# Nanobody design against a BrnT family toxin

Target, a BrnT family toxin from an unclassified Paracoccus: MVFGDQVFEDDNHLIIPSIREIDGEERFKVVGIVGEKLFTGVFVWRGERPRFISVRRSNKGEEKAYRTAC

Starting nanobody (both chains numbered sequentially): DVQLVESGGGLVQPGGSLRLSCAASGRTSSIVSTGWFRQAPGKAREFVVAISLVGITYDAVSLEGRFTISRDNAKNTVYLQINSLRPEDTAVYYCASAAVYSPRRVSLPETYDYWGQGTLVTVSS

Predicted structure:
Amino acid sequence: MVFGDQVFEDDNHLIIPSIREIDGEERFKVVGIVGEKLFTGVFVWRGERPRFISVRRSNKGEEKAYRTAC
Amino acid sequence: DVQLVESGGGLVQPGGSLRLSCAASGRTSSIVSTGWFRQAPGKAREFVVAISLVGITYDAVSLEGRFTISRDNAKNTVYLQINSLRPEDTAVYYCASAAVYSPRRVSLPETYDYWGQGTLVTVSS
Repeated sequence: MVFGDQVFEDDNHLIIPSIREIDGEERFKVVGIVGEKLFTGVFVWRGERPRFISVRRSNKGEEKAYRTAC
Repeated sequence: DVQLVESGGGLVQPGGSLRLSCAASGRTSSIVSTGWFRQAPGKAREFVVAISLVGITYDAVSLEGRFTISRDNAKNTVYLQINSLRPEDTAVYYCASAAVYSPRRVSLPETYDYWGQGTLVTVSS
């Protein structure tokens, strides 16, 4: 199981805004490698800490964004 | 749109300290990174320090830890504390913000979407 904090441990992690705003609160994605696989954590920002909504394998668009940022 | 306004610049003596502020307004909830850059006369713009949305900080190794970034989310303001000021720190200091963040690119000016007009810091005896 991969926790959101592990995604931030990738020195090359990417943070991007999420387009999906459902409750008027902006969501963010963190994309990073955990082990040998690319994961995306979806979170909201609460005070000084992220609150993760989900952590899943990255999709093709997120992988492209990650490679382009490197 | 995001607007950034720097303040706190001025004339200081070597060894002194200054605290610069960068106040953000507009669509500030989309900011995922804020950085400080500086530009001395006749030189290229230089990365100083940055802070990510989650509080990870990055600083230029050549500045030897004299520059500290912090953030006050309630005020939408990012601060730059400059200690042990030297004449070579004389420059216009710019804050910048980005909606996309990557640690490898945080020092590159072209990755920042919005820029302030800058605040002048002059260090002279």

All structures and binding effects described here were computed, not measured.

## S29W

All told, the S29W variant was predicted to bind the target no differently from the starting design. The start had no reliable modelled placement, whereas Trp29 in CDR1 lay against the target's Glu21 and Glu26. A large ring beside charged side chains apparently offered little, and the start remained the running best.

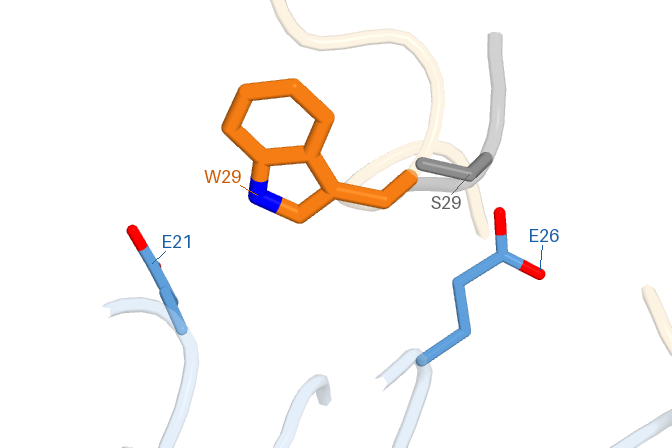
S29W near the target's Glu21 and Glu26, with the old side chain gray, the new one orange and target residues blue. Only one of the repeated predictions is pictured each time, with dashes for its possible hydrogen bonds; the discussion ignores those that don't recur across predictions.

## L53F and R104Y

Combining L53F in CDR2 with R104Y in CDR3 was likely a setback for predicted binding. Both mutations introduced aromatic rings, and R104Y removed a positive charge. Neither this variant nor the start docked convincingly, so contacts could not explain the loss.

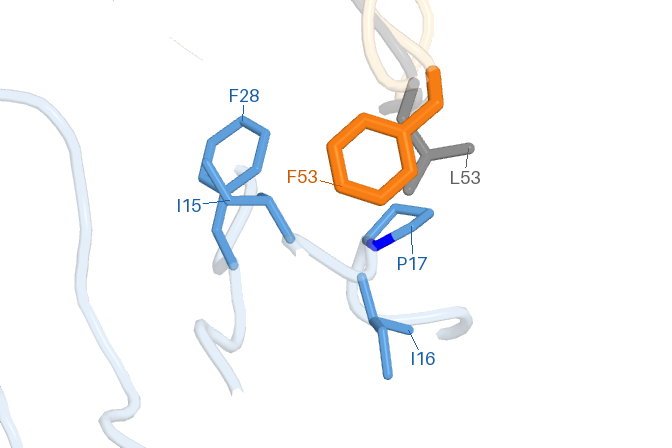
L53F with the target's Ile15, Ile16, Pro17 and Phe28, the old binder overlaid on the new pose.

## I56P and P103T

In terms of modelled binding, I56P with P103T presumably left the binder on par with the running best. Pro56 in CDR2 met the target's Phe8 and Pro50, while Thr103 in CDR3 hydrogen-bonded to the backbone of the target's Asp11. These contacts brought no net gain, and neither mutation was kept.

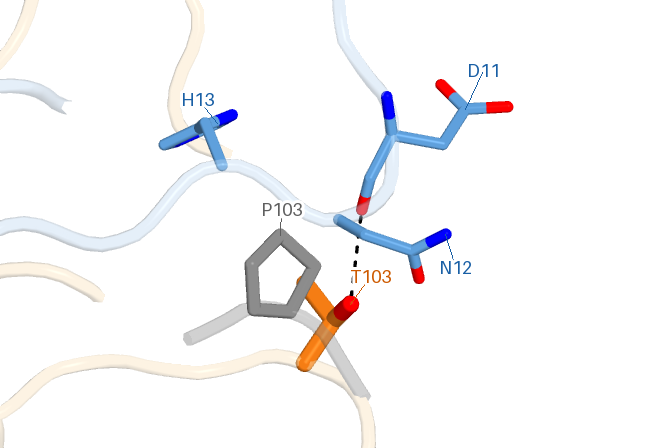
P103T beside the target's Asp11, Asn12 and His13.

## Y101V

Given Y101V, predicted binding to the target dropped. The mutation replaced an aromatic ring in CDR3 with a short, branched side chain. Lost surface area may have mattered, but the placement was too uncertain to tell.

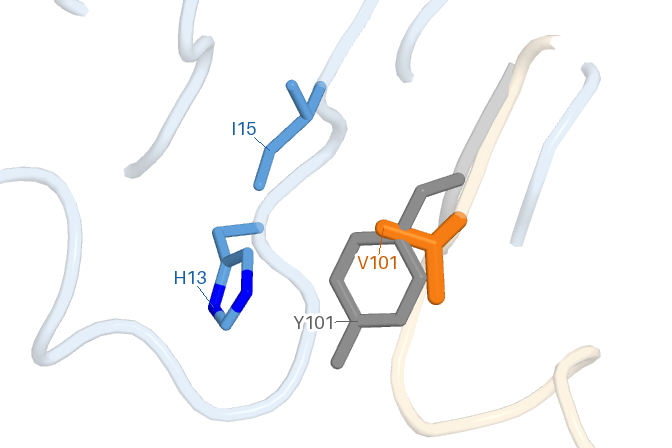
Y101V beside the target's His13 and Ile15.

## V54F and V100Y

Computed binding strength for the variant with V54F and V100Y seemed lower than for the running best. Aromatic rings replaced valines in CDR2 and CDR3. With no dependable pose, the loss could not be traced to either.

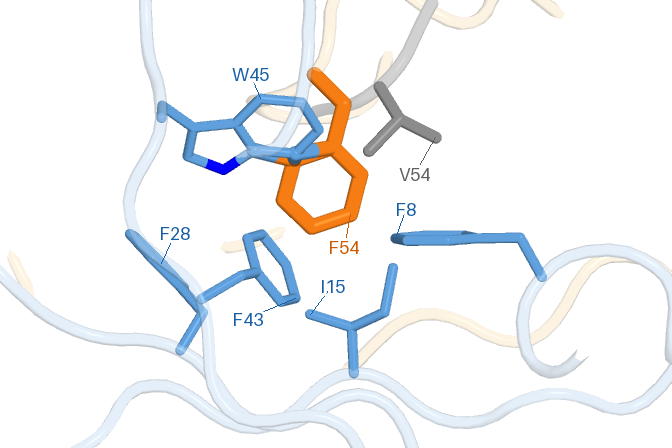
V54F with the target's Phe8, Ile15, Phe28, Phe43 and Trp45.

## L53M and Y101R

Per the model, L53M with Y101R probably lowered affinity for the target. The pair put a flexible side chain in CDR2 and a positive charge in CDR3. The binder's position stayed unresolved, leaving the result unexplained.

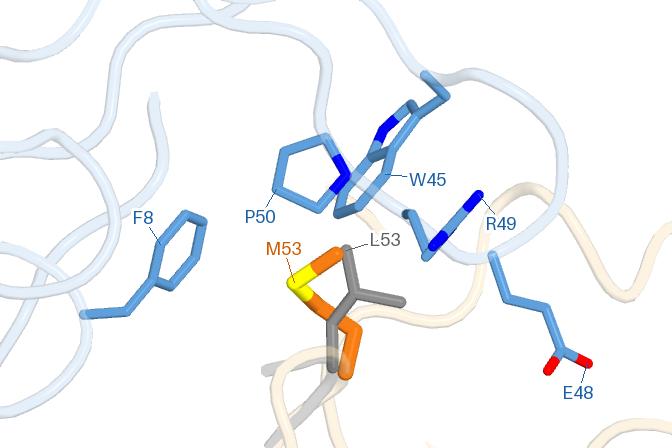
L53M with the target's Phe8, Trp45, Glu48, Arg49 and Pro50, the old binder overlaid on the new pose.

## L53F

All told, the variant with L53F alone was predicted to bind more weakly. There were again no trustworthy contacts, but the ring at this CDR2 position was evidently unfavorable even without R104Y.

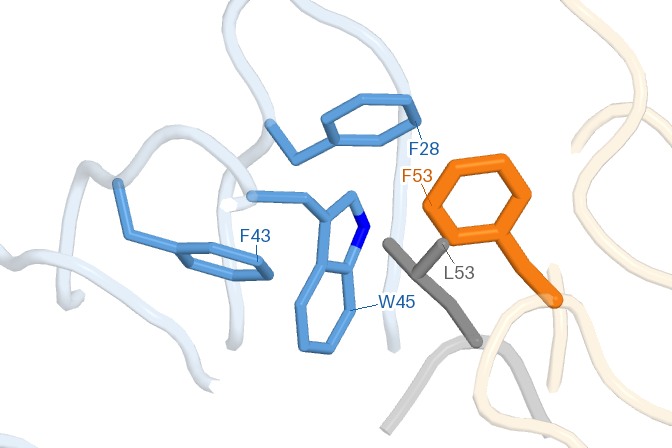
L53F beside the target's Phe28, Phe43 and Trp45.

## Y101F

Y101F was likely an improvement in predicted binding. The binder now settled into a defined pose, with Phe101 resting on the target's Ile15 and forming a backbone-to-backbone hydrogen bond with that strand residue. Removing the tyrosine hydroxyl plausibly suited this nonpolar neighbor while preserving the ring that valine and arginine lacked. This variant became the running best.

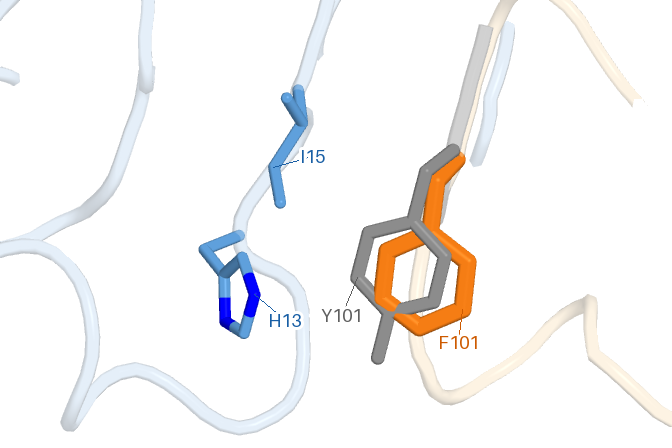
Y101F beside the target's His13 and Ile15.

## S52L

In terms of modelled binding, S52L presumably made the binder far inferior to the running best. Ser52 in CDR2 had only grazed the target's Ile15, yet with leucine there the pose became unreliable. The larger side chain may not have fitted.

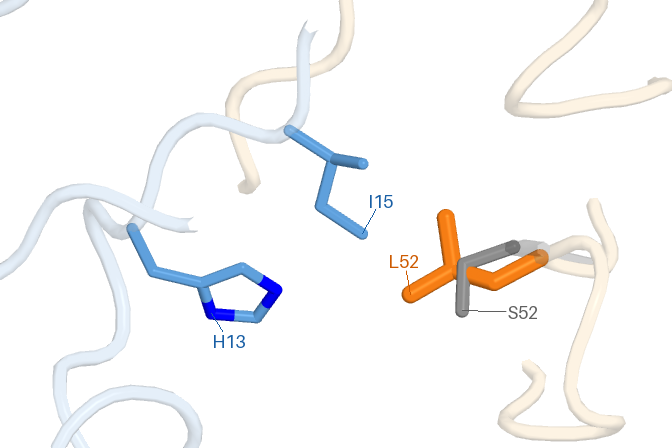
S52L with the target's His13 and Ile15, the variant overlaid on the earlier design's pose.

## F101W

Given F101W, predicted binding rose sharply. Trp101 kept the packing and backbone hydrogen bond with the target's Ile15 and also lay against the target's His13, suggesting that the broader indole covered this patch better. The binder's Ile56 gained contact with His13 as its Pro103 lost it, and its Arg27 formed a salt bridge with the target's Glu26. Trp101 was carried forward in the new running best.

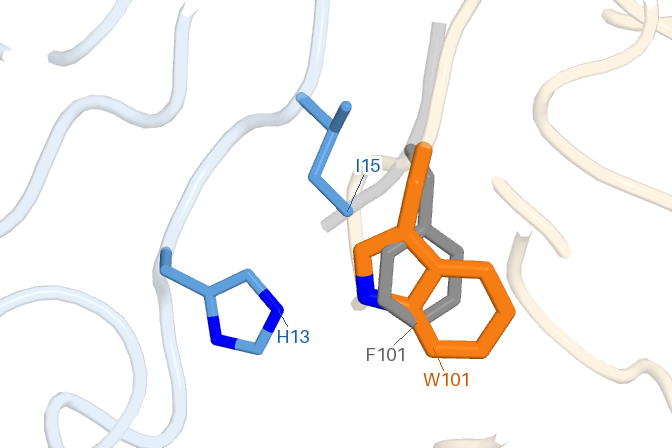
F101W beside the target's His13 and Ile15.

## S52M

Computed binding strength for the S52M variant seemed much lower than for the running best. The light contact of Ser52 with the target's Ile15 gave way to an uncertain placement. Methionine is more flexible than leucine, but apparently could not be accommodated either.

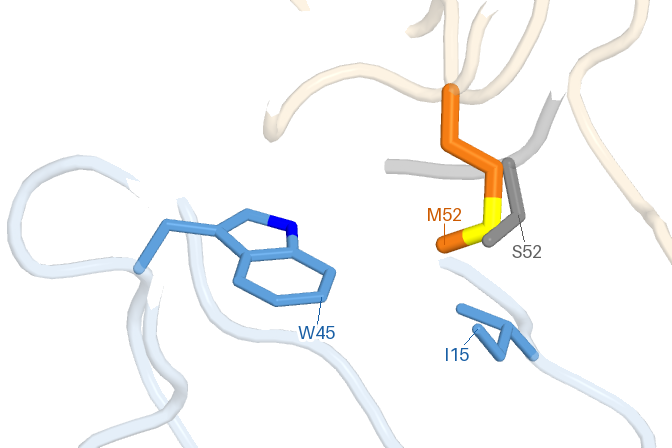
S52M beside the target's Ile15 and Trp45.

## R104S

Per the model, R104S probably lowered affinity greatly. Arg104 had lain against the target's Cys70 and hydrogen-bonded to its backbone, whereas Ser104 contacted the target's Asn12 instead, presumably lacking the reach.

The surrounding interface also shifted. The binder's Ser102 gained hydrogen bonds to the target backbone at Asn12 and His13, and its Val54 met the target's Pro50. These did not make up for the losses, which included the Arg27 salt bridge and the packing of the binder's Ile56 and Pro103.

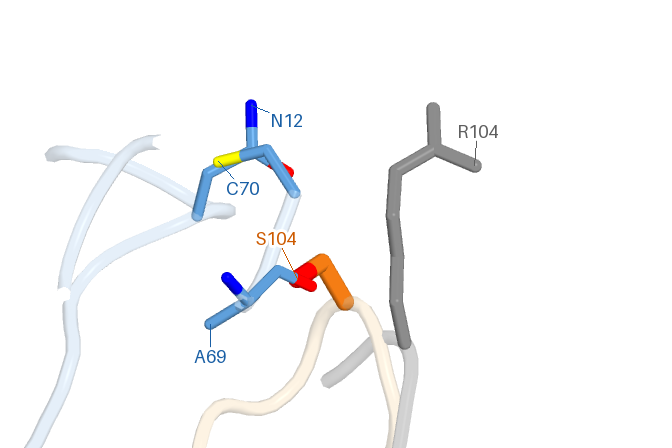
R104S beside the target's Asn12, Ala69 and Cys70.

## V32W

All told, the V32W variant was predicted to bind far more weakly. Val32 in CDR1 had nestled against the target's Ile15 and Phe28, and tryptophan left no credible pose. Although hydrophobic, the indole was probably too bulky for this spot.

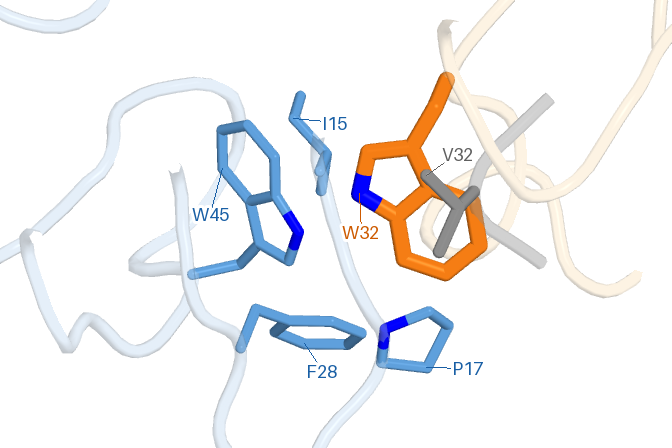
V32W with the target's Ile15, Pro17, Phe28 and Trp45.

## L53Q

L53Q was likely a major setback for predicted binding. Leu53 had sat against the target's Phe28, Phe43 and Trp45, but Gln53 retained only Trp45. The binder's Ile56 also left the target's His13, and framework residue Asn73 lost its hydrogen bond to the backbone of the target's Gly47. A polar amide presumably suited this aromatic cluster poorly. Since phenylalanine had also fared worse, leucine's shape seemed to matter along with its hydrophobicity.

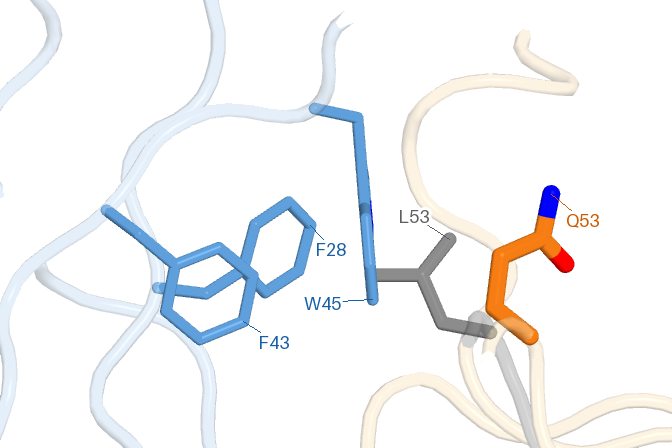
L53Q beside the target's Phe28, Phe43 and Trp45.

## S30Q

In terms of modelled binding, S30Q presumably left the binder level with the running best. Both serine and glutamine at this CDR1 position only brushed the target's Glu26. The binder's Arg27 lost its salt bridge to Glu26 without evident cost, suggesting that this pairing contributed little. The mutation was not kept.

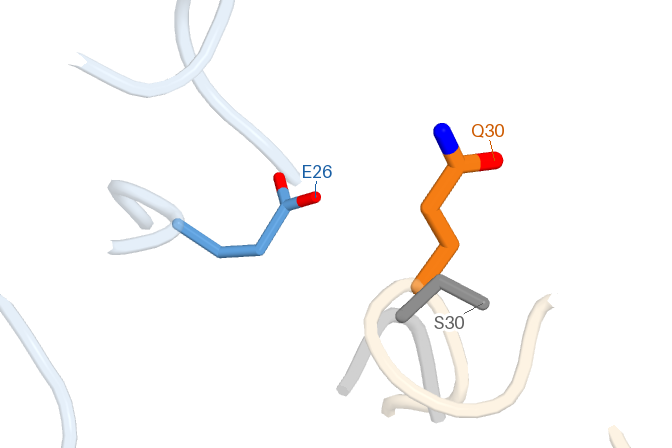
S30Q beside the target's Glu26.

## S52G

Given S52G, predicted binding dropped steeply, and the pose was no longer reliable. Crowding could not explain this, because glycine has no side chain. Serine's size or hydroxyl may have helped shape CDR2, but its faint contact with the target's Ile15 did not explain why removal and enlargement both cost so much.

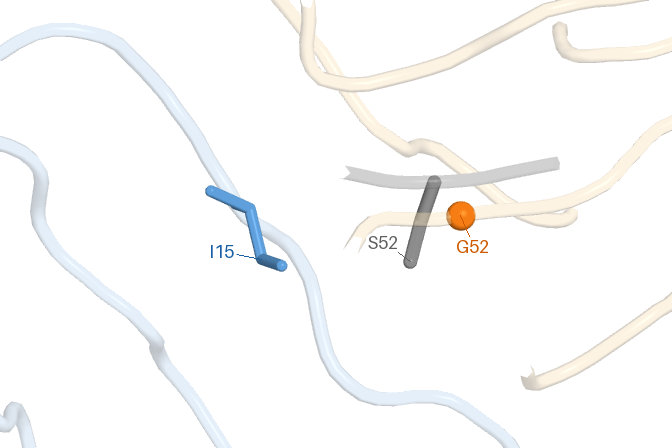
S52G beside the target's Ile15.

## V32I and A99N

Computed binding strength for the variant with V32I and A99N seemed higher than for the running best. Ile32 kept valine's contacts with the target's Ile15 and Phe28 and extended to its Ile16 and Pro17. In CDR3, Asn99 only skimmed the target's Ile15, Ile16 and Pro17, as alanine had, while the binder's Val100 lost contact with Ile16.

A modestly larger side chain at position 32 may have filled space that tryptophan overfilled, but neither mutation was tested alone, so the gain could not be assigned. Both entered the new running best.

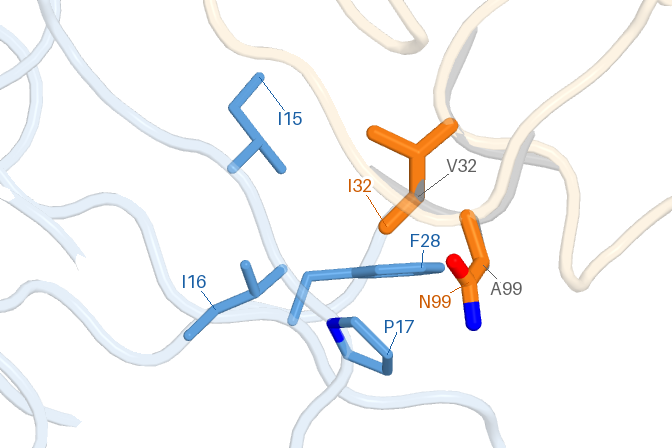
V32I and A99N with the target's Ile15, Ile16, Pro17 and Phe28.

## W101F and R104V

Per the model, W101F with R104V probably lowered affinity greatly. In the running best, Trp101 hydrogen-bonded to the target's His13 and Arg104 to the target's Asn12. Neither replacement side chain could donate such a bond, although both kept their packing, Phe101 against the target's His13 and Ile15, and Val104 against its Cys70.

The binder's Ile56 and Asn73 also lost their contacts. New packing of the binder's Val100 with the target's Ile16, and of its Pro103 with the target's Asp11, did not compensate.

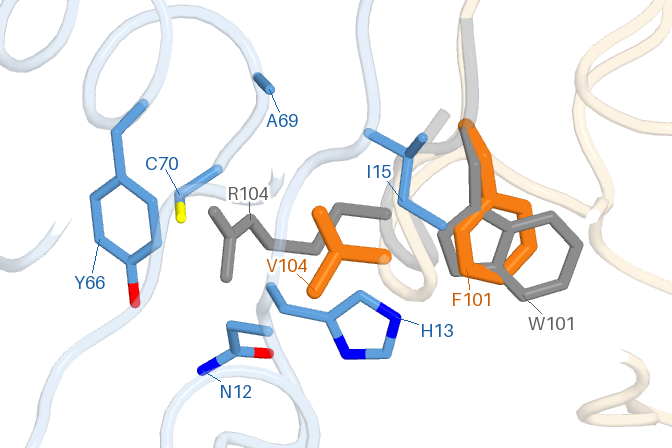
W101F and R104V with the target's Asn12, His13, Ile15, Tyr66, Ala69 and Cys70.

## W101F

All told, the variant with W101F alone was predicted to bind more weakly. Phe101 preserved the packing against the target's His13 and Ile15 and the backbone bond to Ile15, but lost the hydrogen bond to His13. This suggested that the indole NH contributed alongside the ring's size. The drop was smaller than with R104V added, implying that Arg104 mattered too.

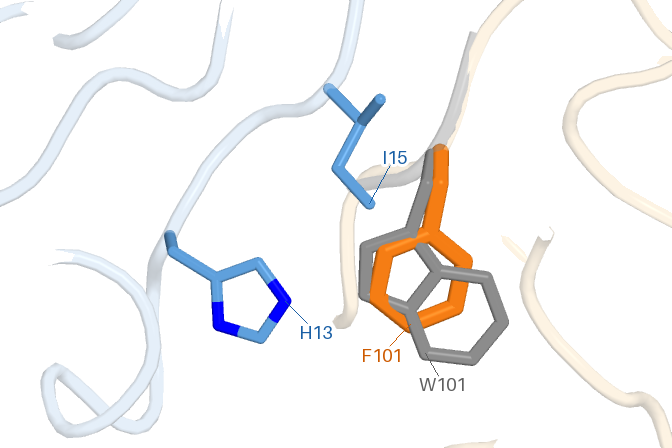
W101F beside the target's His13 and Ile15.

## The overall best design

The best design carried V32I, A99N and Y101W, the last reached by way of phenylalanine. It had a confidently modelled interface and was predicted to bind far better than the start.

Final nanobody: DVQLVESGGGLVQPGGSLRLSCAASGRTSSIISTGWFRQAPGKAREFVVAISLVGITYDAVSLEGRFTISRDNAKNTVYLQINSLRPEDTAVYYCASANVWSPRRVSLPETYDYWGQGTLVTVSS

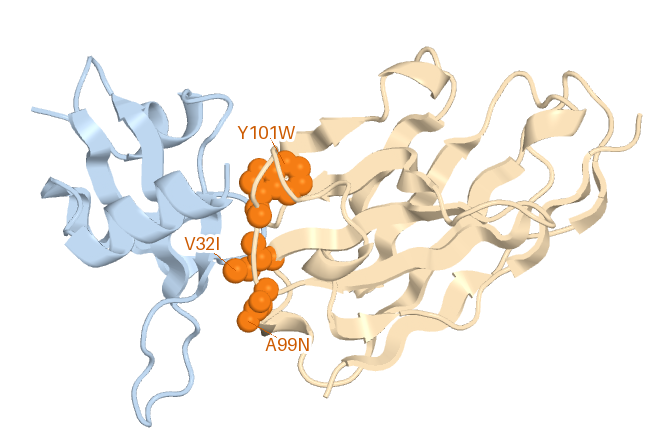
The whole final complex, with the target pale blue, the binder pale orange and side chains that differ from the start as orange spheres.

## What this target wants from a binder

The predictions favored a large aromatic side chain at binder position 101, best of all tryptophan, which covered the target's His13 and Ile15, hydrogen-bonded to His13 and paired with the backbone of Ile15. They favored mid-sized aliphatic residues on the neighboring hydrophobic surface: Ile32, introduced alongside Asn99, against the target's Ile15, Ile16, Pro17 and Phe28, and Leu53 against its Phe28, Phe43 and Trp45. The binder's Val54 extended this packing to the target's Phe8, and its Ile56 met the target's His13.

At position 104, the predictions favored arginine, long and able to donate hydrogen bonds, reaching the target's Asn12 and Cys70. The binder's Ser102, Pro103 and Arg105 lined the same region around the target's Asn12 and Ala69, and framework Asn73 bonded to the backbone of the target's Gly47, though none of these was tested alone.

The predictions argued against replacing the binder's Ser52, shortening Arg104, or placing tryptophan at 32, phenylalanine or glutamine at 53, or valine at 101. Mutations at binder positions 29 and 30, near the target's Glu26, made little difference to predicted binding.